Designing a nanobody against a bacterial thioredoxin-domain protein

The target was a thioredoxin domain-containing protein from bacteria, and the sequence used here may be only one domain of it. The binder was a nanobody, a single antibody domain that reaches its target mainly through three loops, CDR1, CDR2 and CDR3. Every structure and every outcome in this talk came from computation; nothing was measured at the bench, and whether any of these designs really binds is unknown.

Target sequence: MVRIDFFTKKDAEYSDYMRYIITNTLQEYGGEVTLNQIPENKATEEEISRYGIEVYPTIIVSGDNMDGFEKLEGMTRKADLINVMSMYDKK

Starting nanobody: QVQLQESGGGLVQAGGSLRLSCAASERLSDLFAVGWFRQAPGREREFLAQIDWGDGGAYYAESVKDRTTISRDNAKNTVYLEMNNLNADDTGIYFCAAVKVNGRHPGNPWKYWGQGTQVTVSS

Computed backbone of the complex, before any changes:
Amino acid sequence: MVRIDFFTKKDAEYSDYMRYIITNTLQEYGGEVTLNQIPENKATEEEISRYGIEVYPTIIVSGDNMDGFEKLEGMTRKADLINVMSMYDKK
Amino acid sequence: QVQLQESGGGLVQAGGSLRLSCAASERLSDLFAVGWFRQAPGREREFLAQIDWGDGGAYYAESVKDRTTISRDNAKNTVYLEMNNLNADDTGIYFCAAVKVNGRHPGNPWKYWGQGTQVTVSS
């Protein structure tokens, strides 16, 4: 199952666009997804280090019981998000 | 459980404006997004705008962005939609909807909907 972790920071550029890309992509995707939002002030040092969070906002895509993740920074197109999600959409 | 209630619909003259309200039953900080949609007779529901409750950041459908504003009032736990320069094509039922954060979404993420409020634009 696909997991999306949306790392946010107050007033970060592109946040509104990337939030829309997430909602719009999930609406088209149709599959089950776990969606979490992690504000900068609630992100653990372990999460930041593990994913190499350097830019806000950042979308981390992963799968339950799967190794690895993909990181999307800055302006992410819907097609890019769908493509990454397909790597973790195993049934 | 999120309960949403729209208000502010009614009859509006062409060239006029609408201002709709969406009151939420839960703290908006538990929501990933709140959005506005509309449905004209015989058509599918159309996305208009969405807002992040935390910082008020908004995103608009291209077709309406030049005349539409989505906003919120934290103290009233309420989201607003304002649309100007109305015409007959804006007639329809307007819905607010929400996406919850930190959970599973078994398909369309817009799981919570208000009952809708009718807007009718007269010429």
């Amino acid at each position: 199952m696909v997991r999306i972790d949306f790392f946010t920071k107050k007033d970060a550029e592109y946040s509104d666009y990337m939030r829309y890309i997430i909602t719009n992509t999930l609406q088209e995707y149709g599959g089950e997804v776990t969606l979490n939002q992690i504000p900068e002030n609630k992100a653990t040092e372990e999460e930041i280090s593990r994913y190499g969070i350097e830019v806000y906002p950042t979308i981390i895509v992963s799968g339950d019981n799967m190794d690895g993740f993909e990181k999307l920074e800055g302006m992410t197109r819907k097609a890019d998000l769908i493509n990454v999600m397909s790597m973790y959409d195993k049934k | 459980q999120v309960q949403l209630q729209e208000s502010g619909g009614g009859l509006v003259q062409a060239g006029g404006s609408l201002r709709l309200s969406c009151a939420a039953s839960e703290r908006l900080s538990d929501l990933f997004a709140v959005g506005w949609f509309r449905q004209a007779p015989g058509r599918e529901r159309e996305f208009l705008a969405q807002i992040d409750w935390g910082d008020g950041g908004a995103y608009y459908a291209e077709s309406v962005k030049d005349r539409t504003t989505i906003s919120r009032d934290n103290a009233k736990n309420t989201v607003y939609l304002e649309m100007n320069n109305l015409n007959a094509d804006d007639t329809g039922i307007y819905f607010c909807a929400a996406v919850k954060v930190n959970g599973r979404h078994p398909g369309n993420p817009w799981k919570y909907w208000g009952q809708g409020t009718q807007v009718t634009v007269s010429s």

Both chains are numbered sequentially from their first residue, so the nanobody numbers do not follow an antibody scheme. The site on the target combined a helical face, with Asp16, Tyr17, Arg19, Tyr20, Thr23, Leu26 and Gln27, and a strand running from Val33 to Gln37. Nearby loops added Met1 and the stretch Gly30 to Glu32. It was therefore partly greasy, partly aromatic, and charged in places.

In the starting model, the binder's Phe32 in CDR1 sat among Phe6, Arg19, Ile22, Thr23, Leu35 and Gln37 of the target. In CDR2, Asp52 formed a salt bridge with Arg19, Tyr59 lay against Tyr17 and Tyr20, and Asp55 sat near Asp16, which carries the same charge. CDR3 ran along the target strand, with backbone hydrogen bonds from Asn102 and Gly103 to Leu35 and from His105 to Val33. Each mutant below was built on the working design, meaning the best one so far.

The first mutant carried F32Y, in CDR1. It was disfavored by the calculation, and the working design stayed as it was. Phe32 had filled a mostly greasy pocket and made a backbone hydrogen bond to Arg19. Tyrosine keeps the ring but adds a polar hydroxyl, which may have suited that pocket poorly. The model did not place Tyr32 with confidence, so the contacts cannot confirm this.

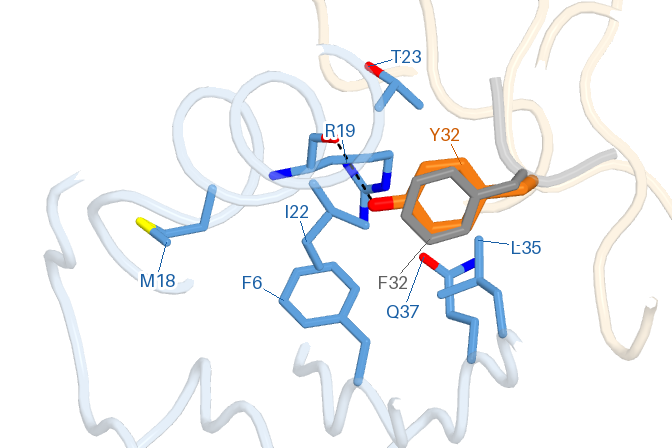
Close-up of F32Y, with the old side chain in gray, the new one in orange and target residues Phe6, Met18, Arg19, Ile22, Thr23, Leu35 and Gln37 in blue. Here and below, any dashes link polar atoms that lie close in one sampled model; only those that persist from model to model count as bonds in the text.

Next came D55T, in CDR2. Predicted affinity rose by a large margin, and this mutant became the working design. Asp55 had placed a negative charge near the target's Asp16, whereas Thr55 is neutral and made only slight contact there. Relief of that repulsion is the likely reason. Asp52 now lay close to Asp16 as well, so some like-charge tension remained in the model.

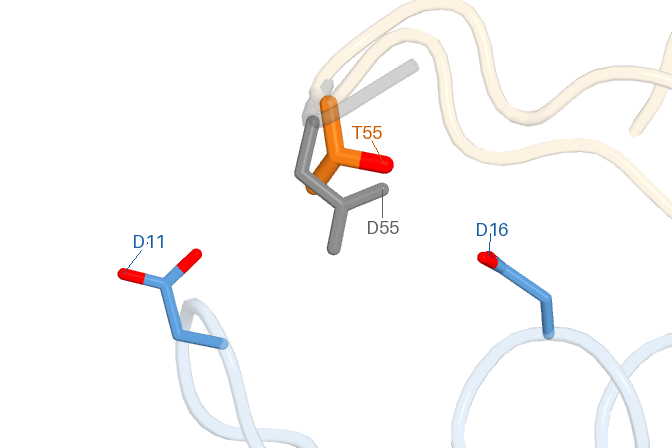
Close-up of D55T, with target residues Asp11 and Asp16.

The following mutant combined Y59F in CDR2 with N102S in CDR3. The pair was computed to be unfavorable and was not carried forward. Phe59 still lay against Tyr17 and Tyr20. Ser102, however, lacked the two hydrogen bonds Asn102 had made, one between backbones with Leu35 and one from its side chain to the backbone of Gln37, and bonded to Asn36 instead. Arg104 also came to rest on Glu32. The lost bonds may have mattered most, but the two mutations were not tested apart.

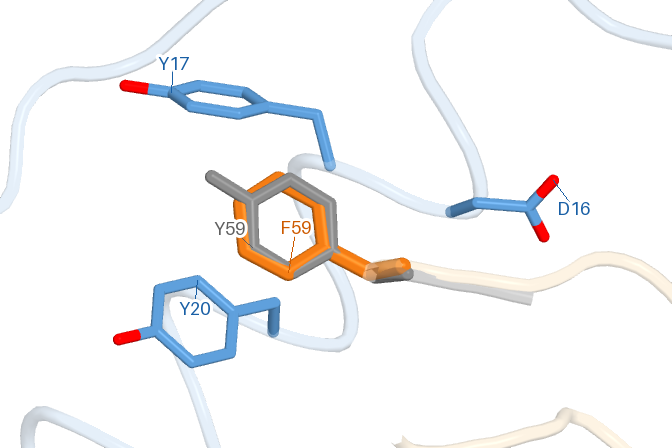
Close-up of Y59F, with target residues Asp16, Tyr17 and Tyr20.

A58L changed a small CDR2 residue next to Tyr59. It was predicted to destabilize the complex strongly, so the working design was kept. Ala58 had only lightly touched Asp16. Leucine is much bulkier and may not have fitted, but its position was not modelled confidently, and the contacts leave the loss unexplained.

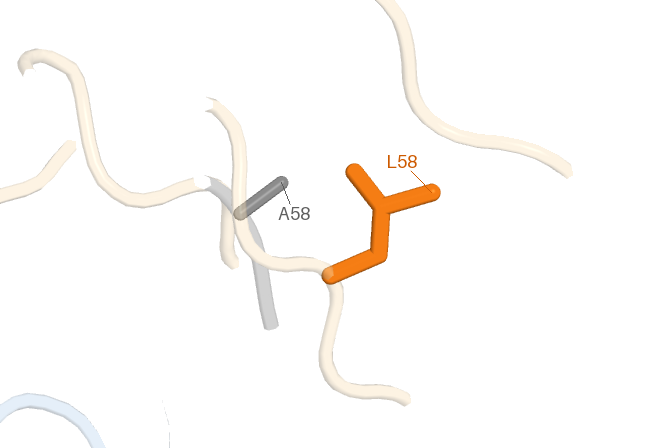
Close-up of A58L, with no target residue near enough to be drawn.

Two CDR3 mutations then came together, H105L and P109I. The calculation favored the pair, which became the new working design. Leu105 kept what His105 had: the backbone pairing with Val33 and the packing against Leu35. Ile109 held on to Leu26 and Gln27, added Thr23, and made a backbone hydrogen bond to Gln27. Nearby, Val101 now also reached Leu35 and Asn36, and Asn108 hydrogen-bonded to Gln27. More greasy surface in contact is a plausible reason, though the gain cannot be divided between the two mutations.

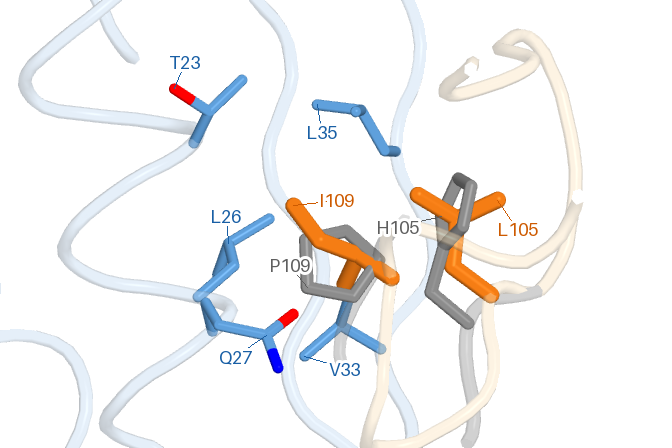
Close-up of H105L and P109I, with target residues Thr23, Leu26, Gln27, Val33 and Leu35.

G107Y put a large aromatic side chain near the tip of CDR3. The result was a large predicted loss, and the mutant was dropped. Tyr107 did gain contact with Gly30, Gly31 and Glu32, and Leu105 touched Val33. In exchange, Val101 lost Leu35 and Asn36, and Asn108 lost its bond to Gln27. The added bulk probably shifted the loop away from better contacts.

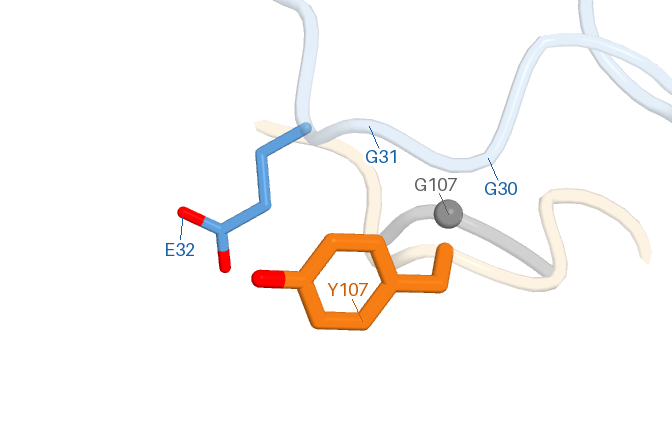
Close-up of G107Y, with target residues Gly30, Gly31 and Glu32.

Y59V returned to the CDR2 position facing the target's two tyrosines. Predicted affinity fell sharply, and the working design was unchanged. Val59 still met Tyr20 but no longer Tyr17. The backbone hydrogen bond from Ala58 to Asp16 disappeared, as did the contact between Val101 and Asn36. Valine is smaller and has no ring, so it probably covered the tyrosines less well.

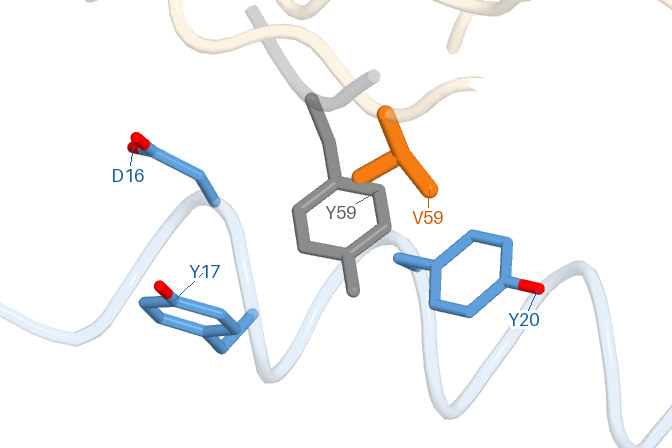
Close-up of Y59V, with target residues Asp16, Tyr17 and Tyr20.

I109Y replaced the CDR3 isoleucine with a larger aromatic residue. It was strongly disfavored by the calculation and went no further. Ile109 had touched Thr23, Leu26 and Gln27; Tyr109 touched Leu26 and Val33, and its backbone paired with Val33. That displaced Leu105 from the same pairing, while Gly103 lost its bond to Leu35 and Asn102 its bond to Gln37. Tyrosine was apparently too large to sit where isoleucine had.

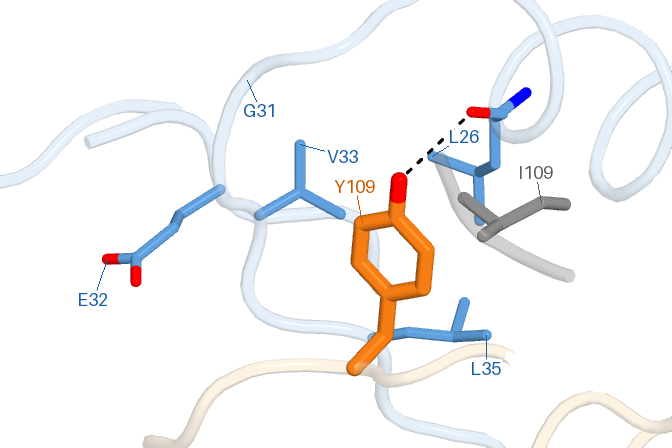
Close-up of I109Y, with the old binder laid onto the new pose and target residues Leu26, Gly31, Glu32, Val33 and Leu35.

L31I and F32Y were then made together in CDR1. The pair was computed to be highly unfavorable, and the working design stood. Residue 31 had no steady contact with the target before or after. Tyr32 touched the same six residues as Phe32, but the backbone hydrogen bond to Arg19 gave way to one from the tyrosine side chain to Arg19's backbone. Asp52 also moved out of Asp16's reach, which should have helped if anything. These contacts do not account for so large a drop.

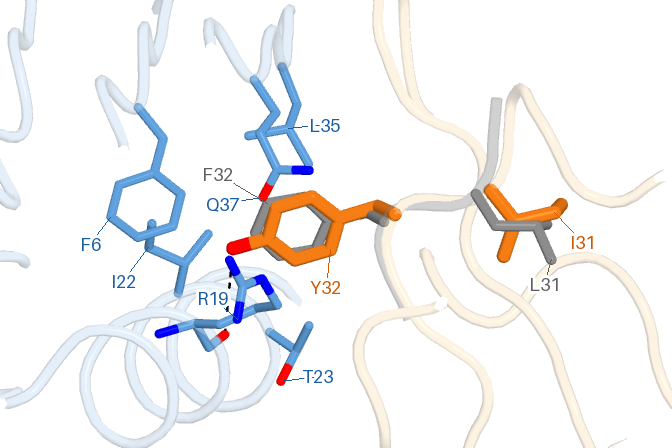
Close-up of F32Y and L31I, with target residues Phe6, Arg19, Ile22, Thr23, Leu35 and Gln37.

K100G removed a long, charged side chain near the start of CDR3. The mutation was predicted to stabilize the complex, and the mutant became the working design. Both Lys100 and Gly100 made only slight contact with Leu35, and no other contact changed. The interface therefore offers no explanation for the gain.

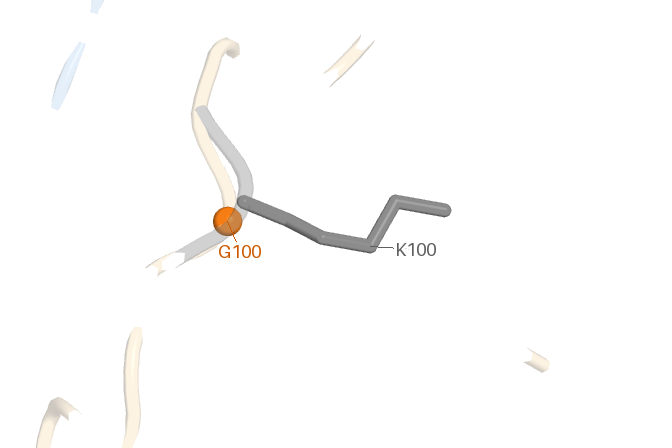
Close-up of K100G, with no target residue near enough to be drawn.

G103D placed a charged side chain in the stretch of CDR3 that pairs with the target strand. This gave a predicted loss, and the mutation was not kept. Asp103 preserved the backbone pairing with Leu35, but Val101 lost its packing on that same leucine. A charged group beside a greasy residue is a plausible cause.

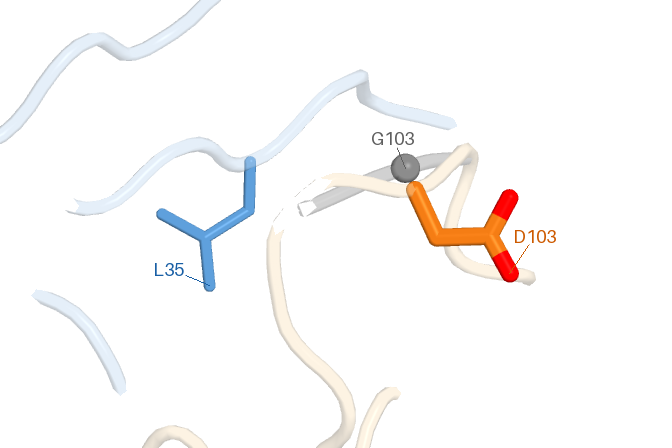
Close-up of G103D, with target residue Leu35.

Y59E tried an acidic residue at the CDR2 tyrosine. It was predicted to destabilize the complex severely, leaving the working design in place. Glu59 still touched Tyr17 and Tyr20 and added Asp16, which put two negative charges side by side, a likely source of repulsion. Ala58 lost its bond to Asp16, Val101 its contact with Leu35, and Trp110 its contact with Thr23.

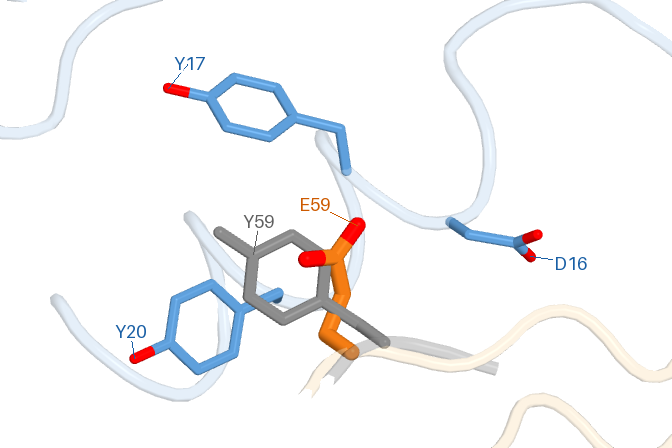
Close-up of Y59E, with target residues Asp16, Tyr17 and Tyr20.

I109H put a more polar ring at the CDR3 isoleucine. Predicted affinity dropped steeply, and isoleucine was retained. His109 made only light contact with Val33, giving up Thr23, Leu26, Gln27 and the backbone bond to Gln27. Asn108 lost its own bond to Gln27. Histidine's polarity probably suited this greasy patch less well.

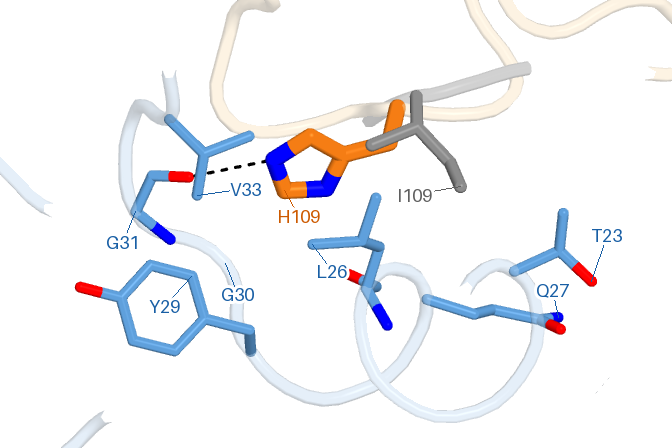
Close-up of I109H, with target residues Thr23, Leu26, Gln27, Tyr29, Gly30, Gly31 and Val33.

L105I swapped one greasy side chain for another of the same size. The calculation saw essentially no change, so the working design kept its leucine. Ile105 preserved both the backbone pairing with Val33 and the packing on Leu35, and only a contact between Trp110 and Gln27 was lost. The close similarity of the two side chains fits that result.

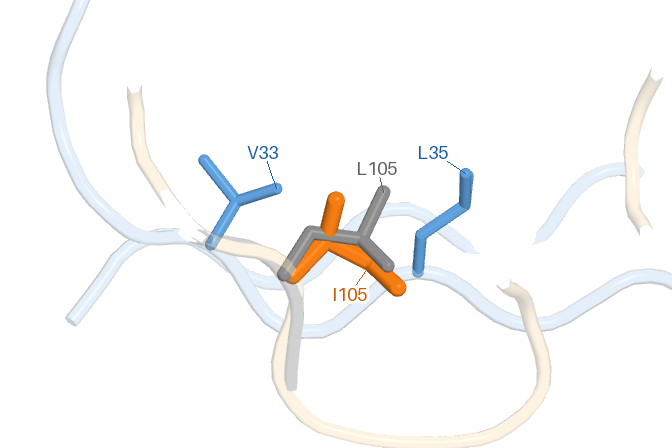
Close-up of L105I, with target residues Val33 and Leu35.

F32S cut the CDR1 phenylalanine down to a small polar residue. The calculation disfavored it heavily, and Phe32 stayed. Ser32 had no steady contact with the target, so the whole pocket contact was gone. Leu31 partly compensated with a backbone bond to Arg19 and packing on Pro39, and Phe47 reached Gln27. Asp52, however, no longer packed on Arg19, and Ala58 lost its bond to Asp16. Losing the large greasy ring is the likely reason.

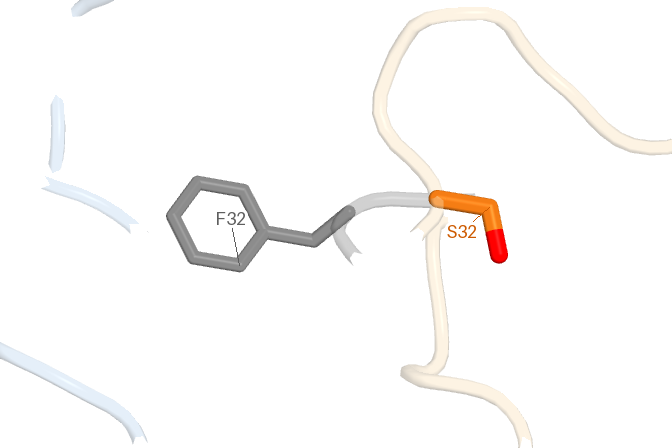
Close-up of F32S, with the old binder laid onto the new pose and no target residue near enough to be drawn.

G57D in CDR2 and L105F in CDR3 were made together. The combination brought a large predicted loss and was not adopted. Phe105 kept the contacts of Leu105 with Val33 and Leu35. Asp57 lay against Asp16, Ala58 lost its bond to that residue, and Asn108 lost its bond to Gln27. Asp52 moved away from Asp16. Repulsion between Asp57 and Asp16 may have contributed, but neither mutation was isolated.

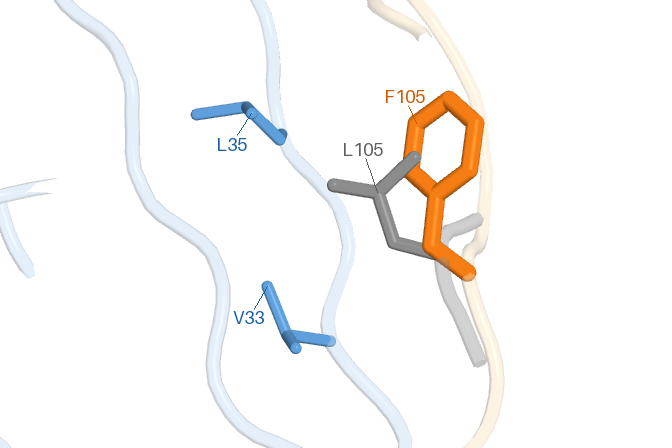
Close-up of L105F, with target residues Val33 and Leu35.

That was the end of the series. The best design overall was the K100G mutant, which also carried D55T, H105L and P109I. Its predicted affinity was far above that of the starting nanobody, and its interface was modelled with confidence.

Final design: QVQLQESGGGLVQAGGSLRLSCAASERLSDLFAVGWFRQAPGREREFLAQIDWGTGGAYYAESVKDRTTISRDNAKNTVYLEMNNLNADDTGIYFCAAVGVNGRLPGNIWKYWGQGTQVTVSS

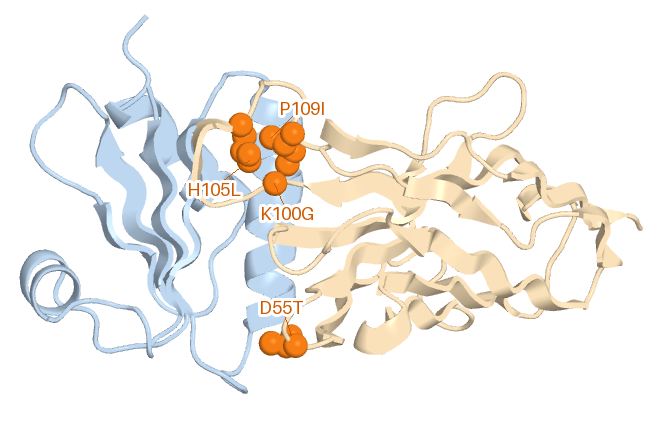
The whole final complex, with the target in pale blue, the binder in pale orange and the side chains that differ from the start shown as orange spheres.

What does this target want from a binder? The predictions favor a large greasy ring at position 32, in the pocket around Phe6, Ile22 and Leu35; serine lost heavily there, and tyrosine lost both alone and alongside L31I. They favor tyrosine at position 59, against Tyr17 and Tyr20, over valine or glutamate; phenylalanine was tried only together with N102S, so it remains open. At 109 they favor isoleucine over tyrosine or histidine, facing Thr23, Leu26 and Gln27. At 105, leucine and isoleucine did equally well, while phenylalanine was tested only beside G57D.

Small residues look preferable at 58, 103 and 107, where each larger replacement lost. Glycine was favored over lysine at 100, for reasons the contacts do not show. Asp52 faces Arg19 with the opposite charge and seems worth keeping, though it was never varied. The clearest thing to avoid is additional negative charge near the target's Asp16: removing it at 55 brought a large predicted gain, and adding it at 59 a large predicted loss.